User: The target is a DNA-binding domain-containing protein from Moraxella.

Target sequence: MMIDKASKLRIFQREFGDYIRKQKHDNTDTVPARVGQLYQNLIYNNVSGFVNQCFPITRSIIETHFGILVWQNLIKDFLKHGDMASPYFSEITEQFVGYLTDDVLTKFDLPIYLSEFAHYEWVELFVDNLPNNNPKPILMYQNASIFINHTAQILYYEWAVQDISVAFSPSQKSPTFLVVYRKVVDGTFKTAFMTISQLSFIILTFMQEKQNEEVCYQNTNELLAELQRTFELNDEIFDNIKISFDDLVNTMIDNQIFYNQYF

Starting minibinder: MSSSENESEPEKLIRRHEKRRRLIREAAKKAEESDSDEIIVMSDEDDGVIVVVFNLGKNFSPEIQEQIDKIPKKLIKKYGLKPGYYLNR

Predicted structure:
């Protein structure tokens, strides 16, 4: 196969893209060693830029309490051992969160809670950048269809990530349940954070899963019966959920985690 | 020239995070002192920082809340991992 005689710039851009994505093609490496080092430096600078843009607080924690060079070495290690399939910001930052395993954090003598804190920092930008979407309904309720906000991230952390900063490091785990989502305030989108109970997390997670499966319950009793079966809830807990469910639904509507559409 | 005009995106994220930390702690303290199920704390002249605290079952007896804490952590971890794809390794 002849390489297209398009401009050297297009060929160069294609080979650079293939290098970043680690794609194979019929040619062996045609880039000289010195030029290959320039491409590796360009990849480092771009990736470092994206990570610094998304994780400024994680960076500040690491640099302040563990050393400026620790952050640089962490990014270099990410480049060496991470799966760099794409030059896009959202994919690289997501891969960096996935790279911050317990093993990696231990290797660098970093606190284990930084994995979850990096995820918490990332999820704000993730929600802020989600496209608009029209989810399917989950529940027929009081002559309306109930929908869960498609941006809502219903989250569990073992650490109280919302308290973590340069000035505060947790000494122990504190299970934490959050909803991070986008709402409309005065005609503009704003990212909002709701602290919820473990029970609300279970209910909301169940409902979001069923909405994603395109299940729509005809009434509250049908939904709650399946919830009880799914989580093996004893009758005392289940009865308390039943009493509280209307308050849950109305609170989520009032805060735009749910919305309704009347028939 | 204002400081918000020259502020980088990382600097905005740091400032919003610190505002959110303070508002979450204030809201949680007020929720603990109140019979209300919901506290909305809004503070924005620049950034639209919005914090809402809601505790379903705030008024449950300690006995019921202790039973909820016994719900199998396996099921909670299973569902907690799905929304955040990165916690299950």

All structures and binding outcomes here are computed rather than measured.

Is the binder mutation Arg25Ile tolerated without loss of affinity?

Model: Yes, and predicted affinity even improves. In the binder's second helix, Arg25 only grazes target Asp163 and Phe168, and isoleucine makes no lasting contact. The benefit may be indirect, as binder Leu56 and Gln67 now reach target Leu248 and Ile237. This mutant becomes the current lead.

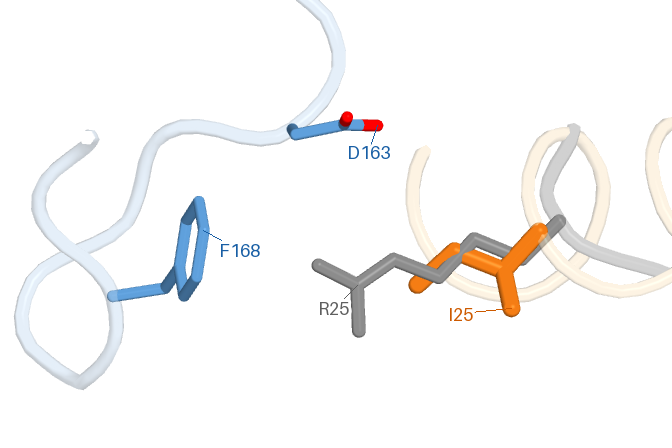
Arg25Ile, with the old side chain gray, the new one orange, and target Asp163 and Phe168 blue. Dashes in these pictures mark polar contacts in a single prediction; the description keeps to bonds found in a majority of the models.

User: Does Arg20Tyr/Asn55Thr improve on the current lead?

Model: No, it is a large predicted regression. In the second helix, Arg20 hydrogen-bonds to target Tyr120, forms a salt bridge with Glu124 and lies against Phe193, while binder loop residue Asn55 only brushes target Ser197. The mutant cannot be placed reliably, so its contacts are unknown. Losing the arginine is a plausible cause, though the mutations come together.

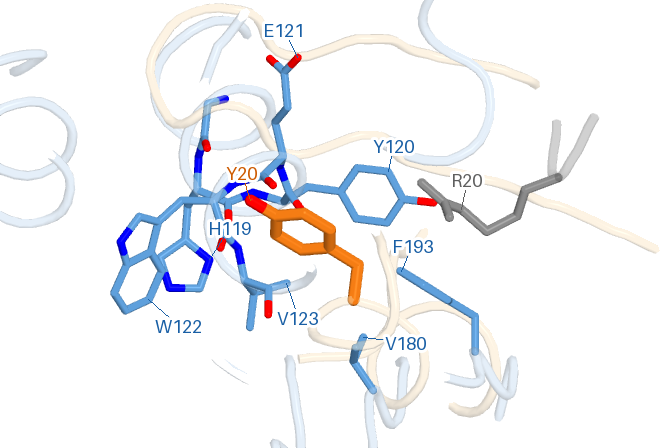
Arg20Tyr laid onto the earlier design's pose, near target Tyr120 and Phe193.

User: How would Pro10Leu change engagement with the target?

Model: It weakens predicted engagement. Pro10, early in the second helix, touches target Gln53 and Pro56, while leucine keeps only Pro56. Binder Leu13 also loses target Leu125, and binder Ile14 shifts from target Pro56 to Ile57, suggesting that the bulkier residue unsettles this helix.

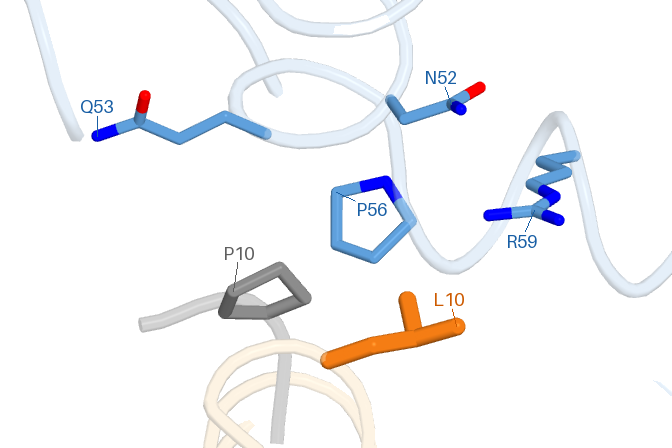
Pro10Leu beside target Gln53 and Pro56.

User: Does Ile68Leu make this a weaker binder?

Model: No, predicted binding is about the same. In the third helix, Ile68 skims target Gln198, Leu199 and Ile237. Leucine settles against Ile237 and its backbone hydrogen-bonds to Gln198, but neighboring contacts are both gained and lost.

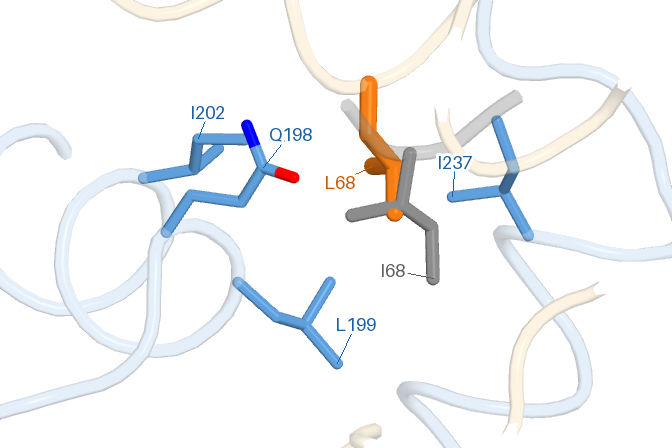
Ile68Leu near target Gln198, Leu199 and Ile237.

User: Is Pro72Phe/Tyr86Ser tolerated?

Model: Yes, and computed affinity improves. In the third helix, Pro72 meets target Gln198 and Ile202; phenylalanine keeps both and adds the aromatic Tyr156, Phe177 and Phe201, natural partners for its ring. In the binder's tail, Tyr86 grazes target His119 and Ile154, whereas serine hydrogen-bonds to Gln153. Either mutation could be responsible, and both join the current lead.

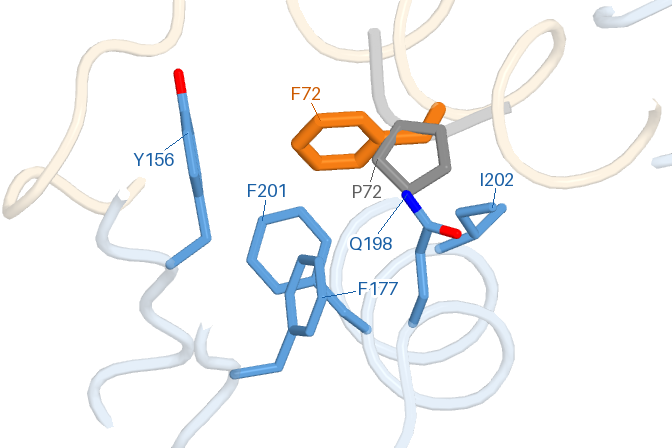
Pro72Phe among target Tyr156, Phe177 and Phe201.

User: Does Leu13Lys/Leu87Met represent an improvement?

Model: No, modelled binding is neither better nor worse. In the second helix, Leu13 contacts target Pro56 and Leu125; lysine keeps Pro56 and trades Leu125 for Glu121, hydrogen-bonding to its backbone. In the tail, methionine retains Leu87's contact with target Glu209 and adds Gln208.

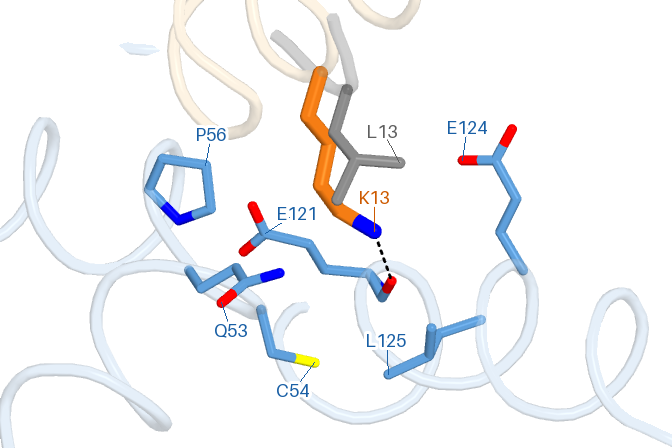
Leu13Lys near target Pro56, Glu121 and Leu125.

User: How would Arg20Asp change engagement?

Model: It is predicted to weaken it. The arginine's contacts with target Tyr120, Glu124 and Phe193 vanish, and aspartate puts a negative charge near Glu124. This single mutation supports the inference that the site prefers a long, positive side chain.

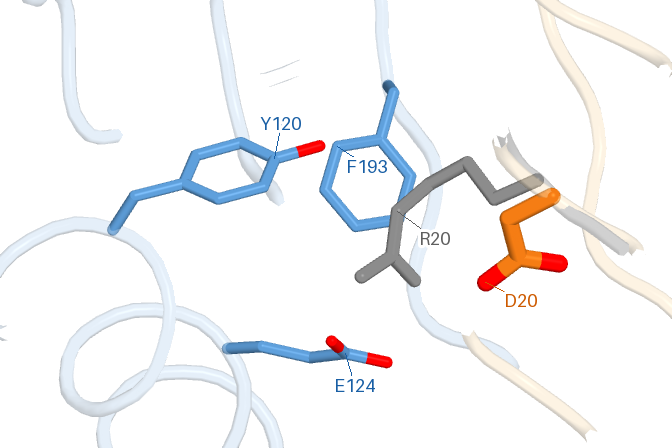
Arg20Asp with target Tyr120, Glu124 and Phe193.

User: Does Ile50Ser/Leu56Asn weaken binding?

Model: No, predicted binding holds. Strand residue Ile50 touches target Lys183, Lys190 and Ala192; serine keeps Ala192 and the backbone pairing with Phe193. Loop residue 56 exchanges contacts with target Leu199 and Ser244 for hydrogen bonds to Ser197 and Ser200, retaining its backbone bond to Ser197. The preserved backbone bonds may explain the tolerance.

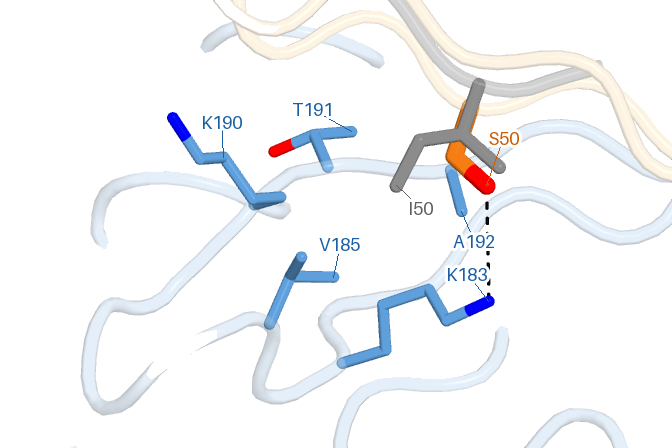
Ile50Ser beside target Lys183, Lys190 and Ala192.

User: Is Phe72Val tolerated without loss of affinity?

Model: Yes, with expected affinity essentially unchanged. Valine loses target Tyr156 but still reaches Phe177, Gln198, Phe201 and Ile202. A smaller hydrophobic side chain apparently suffices, though the current lead keeps phenylalanine.

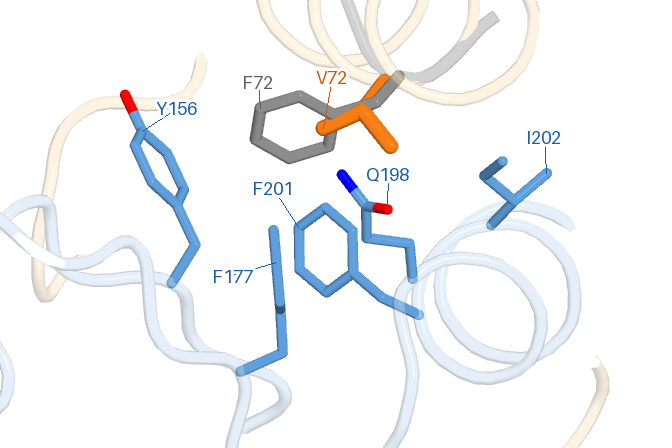
Phe72Val among target Tyr156, Phe177 and Phe201.

User: Is the Phe60Met/Leu87Arg mutant an improvement?

Model: No, computed binding stays level. Methionine preserves loop residue Phe60's contacts with target Leu199 and Asn240. Arginine turns Leu87's contact with target Glu209 into a salt bridge, perhaps offset by binder Asn88 losing its hydrogen bond to target His150.

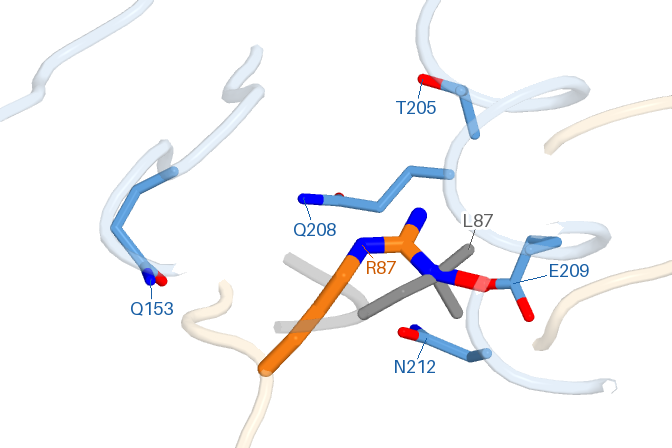
Leu87Arg near target Gln208 and Glu209.

User: What does Leu13Lys/Tyr85Asn do to engagement?

Model: It leaves predicted engagement about the same. Lysine again swaps target Leu125 for Glu121. Tail position 85 only brushes target Ile154 and Leu155 with either side chain, so little seems at stake there.

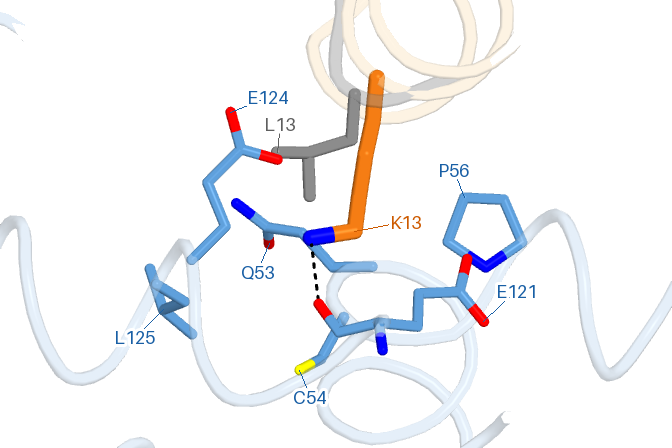
Leu13Lys with target Pro56, Glu121 and Leu125.

User: Does Glu45Pro make the binder weaker?

Model: No, modelled binding is similar. Loop residue Glu45 sits near the like-charged target Asp186, while proline lightly touches Lys190. Removing that possible repulsion brings no evident benefit.

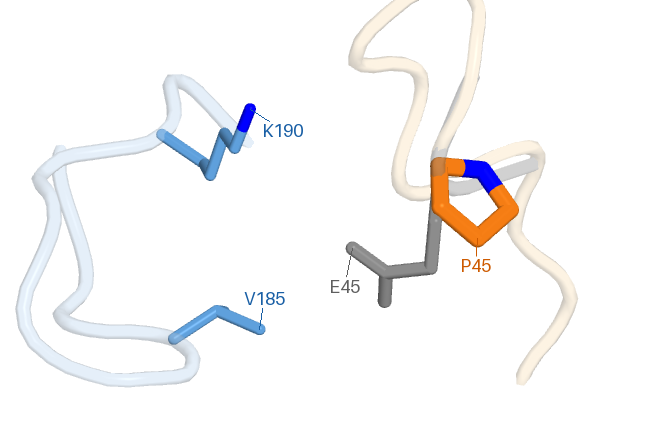
Glu45Pro near target Val185 and Lys190.

User: Can the binder tolerate Pro10Ala/Leu75Tyr?

Model: Yes, predicted affinity is about unchanged. Alanine keeps target Pro56 and loses Gln53, as leucine does, so that loss alone is unlikely to explain Pro10Leu. In the third helix, Leu75 contacts target Phe201, Ile202, Thr205 and Phe231; tyrosine retains only Thr205 and Phe231. The contacts don't explain why this costs so little.

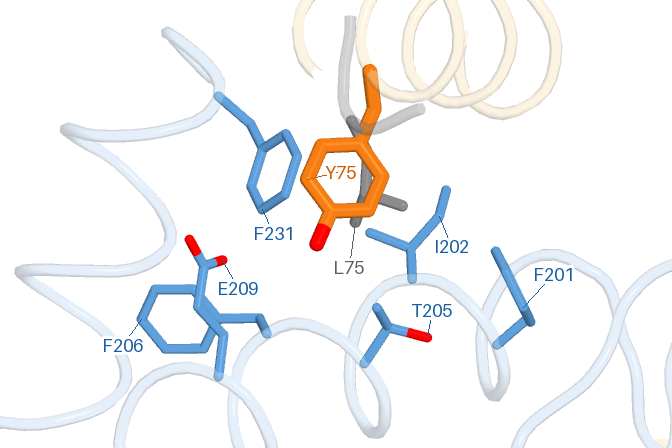
Leu75Tyr among target Phe201, Thr205 and Phe231.

User: Does Tyr79His improve binding?

Model: No, it is predicted to be neither better nor worse. Third-helix Tyr79 rests against target Thr205 and Glu209; histidine loses Thr205 but hydrogen-bonds to Glu209. Binder Lys78 leaves target Thr230 and Phe231 for a salt bridge with Glu209, in what looks like an even exchange.

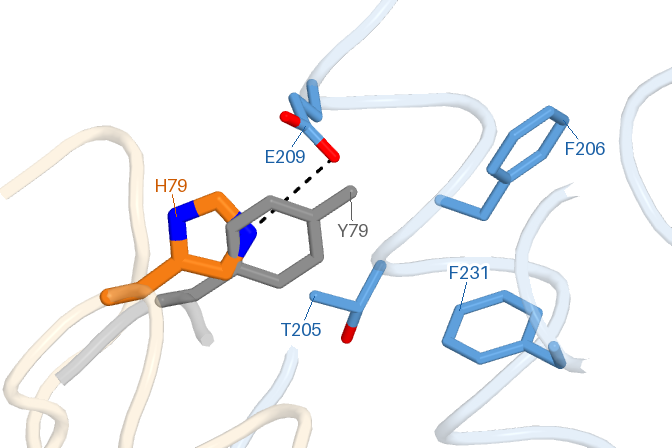
Tyr79His beside target Thr205 and Glu209.

User: How would Gly84Phe change engagement?

Model: Computed engagement stays much the same. This tail glycine hydrogen-bonds through its backbone to target His119 and Tyr156. Phenylalanine keeps those bonds and lies against Val97, Glu116, His119 and Tyr157, while binder Pro83 loses target Glu116. The added surface yields no clear gain.

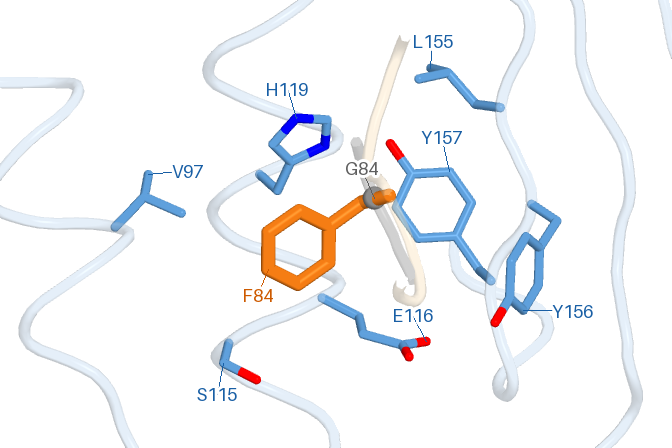
Gly84Phe near target Val97, Glu116, His119 and Tyr157.

User: Does Ile39Pro make this a weaker binder?

Model: No, it is predicted to be a stronger one. Loop residue Ile39 has no persistent target contact, whereas proline meets target Thr251. Proline may also stiffen the loop usefully, but some contacts disappear elsewhere, so the explanation is uncertain. The mutation joins the current lead.

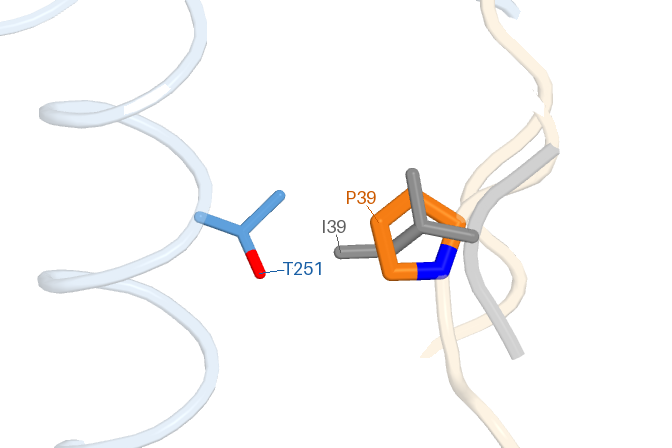
Ile39Pro beside target Thr251.

User: Is Ser86Met tolerated?

Model: Yes, with predicted affinity about unchanged. Methionine gives up serine's hydrogen bond to target Gln153 but still touches it and reaches His119, Trp122 and Phe126. Nonpolar contact may compensate for the lost bond. The current lead keeps serine.

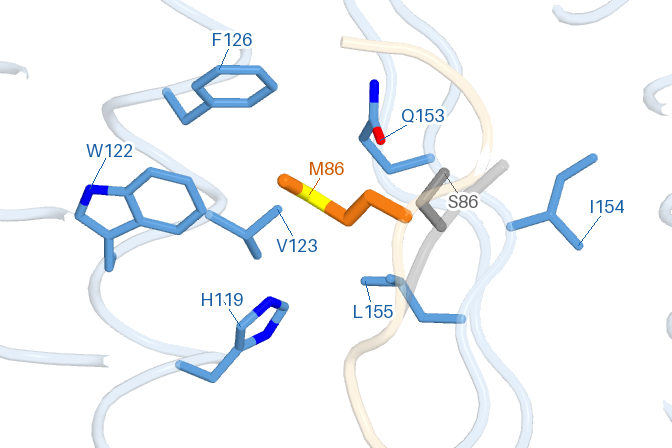
Ser86Met among target His119, Trp122, Phe126 and Gln153.

User: Which design is best overall?

Model: The Arg25Ile/Ile39Pro/Pro72Phe/Tyr86Ser mutant, predicted to bind far better than the start, with a confidently modelled interface.

Its sequence: MSSSENESEPEKLIRRHEKRRRLIIEAAKKAEESDSDEPIVMSDEDDGVIVVVFNLGKNFSPEIQEQIDKIFKKLIKKYGLKPGYSLNR

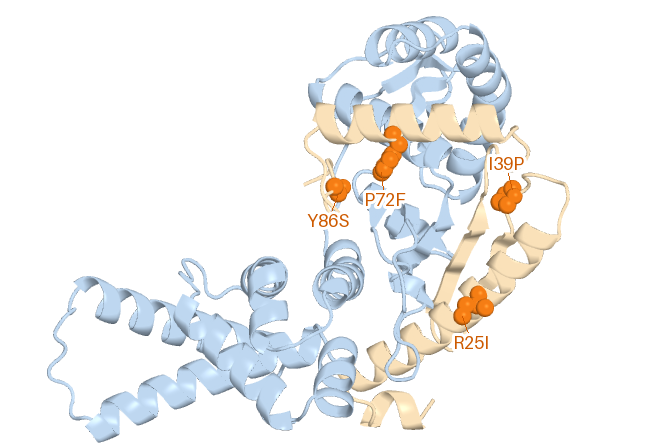
The final complex, with the target pale blue, the binder pale orange and side chains that differ from the start as orange spheres.

User: What does this target want from a binder?

Model: The predictions favor arginine at binder position 20, facing target Tyr120, Glu124 and Phe193, and a compact residue at binder position 10, against target Pro56. Binder residues 50, 52 and 54 pair through their backbones with target Phe193 to Ser197, while the third helix presents hydrophobic side chains to target Phe201, Ile202 and Phe231.

On the binder, they also favor isoleucine over arginine at 25, proline at 39, and phenylalanine at 72 together with serine at 86, although valine at 72 or methionine at 86 serves about equally. They argue against aspartate at 20, leucine at 10 and the Arg20Tyr/Asn55Thr pair. Extra bulk at 84 or 86 adds contacts without improving predicted binding.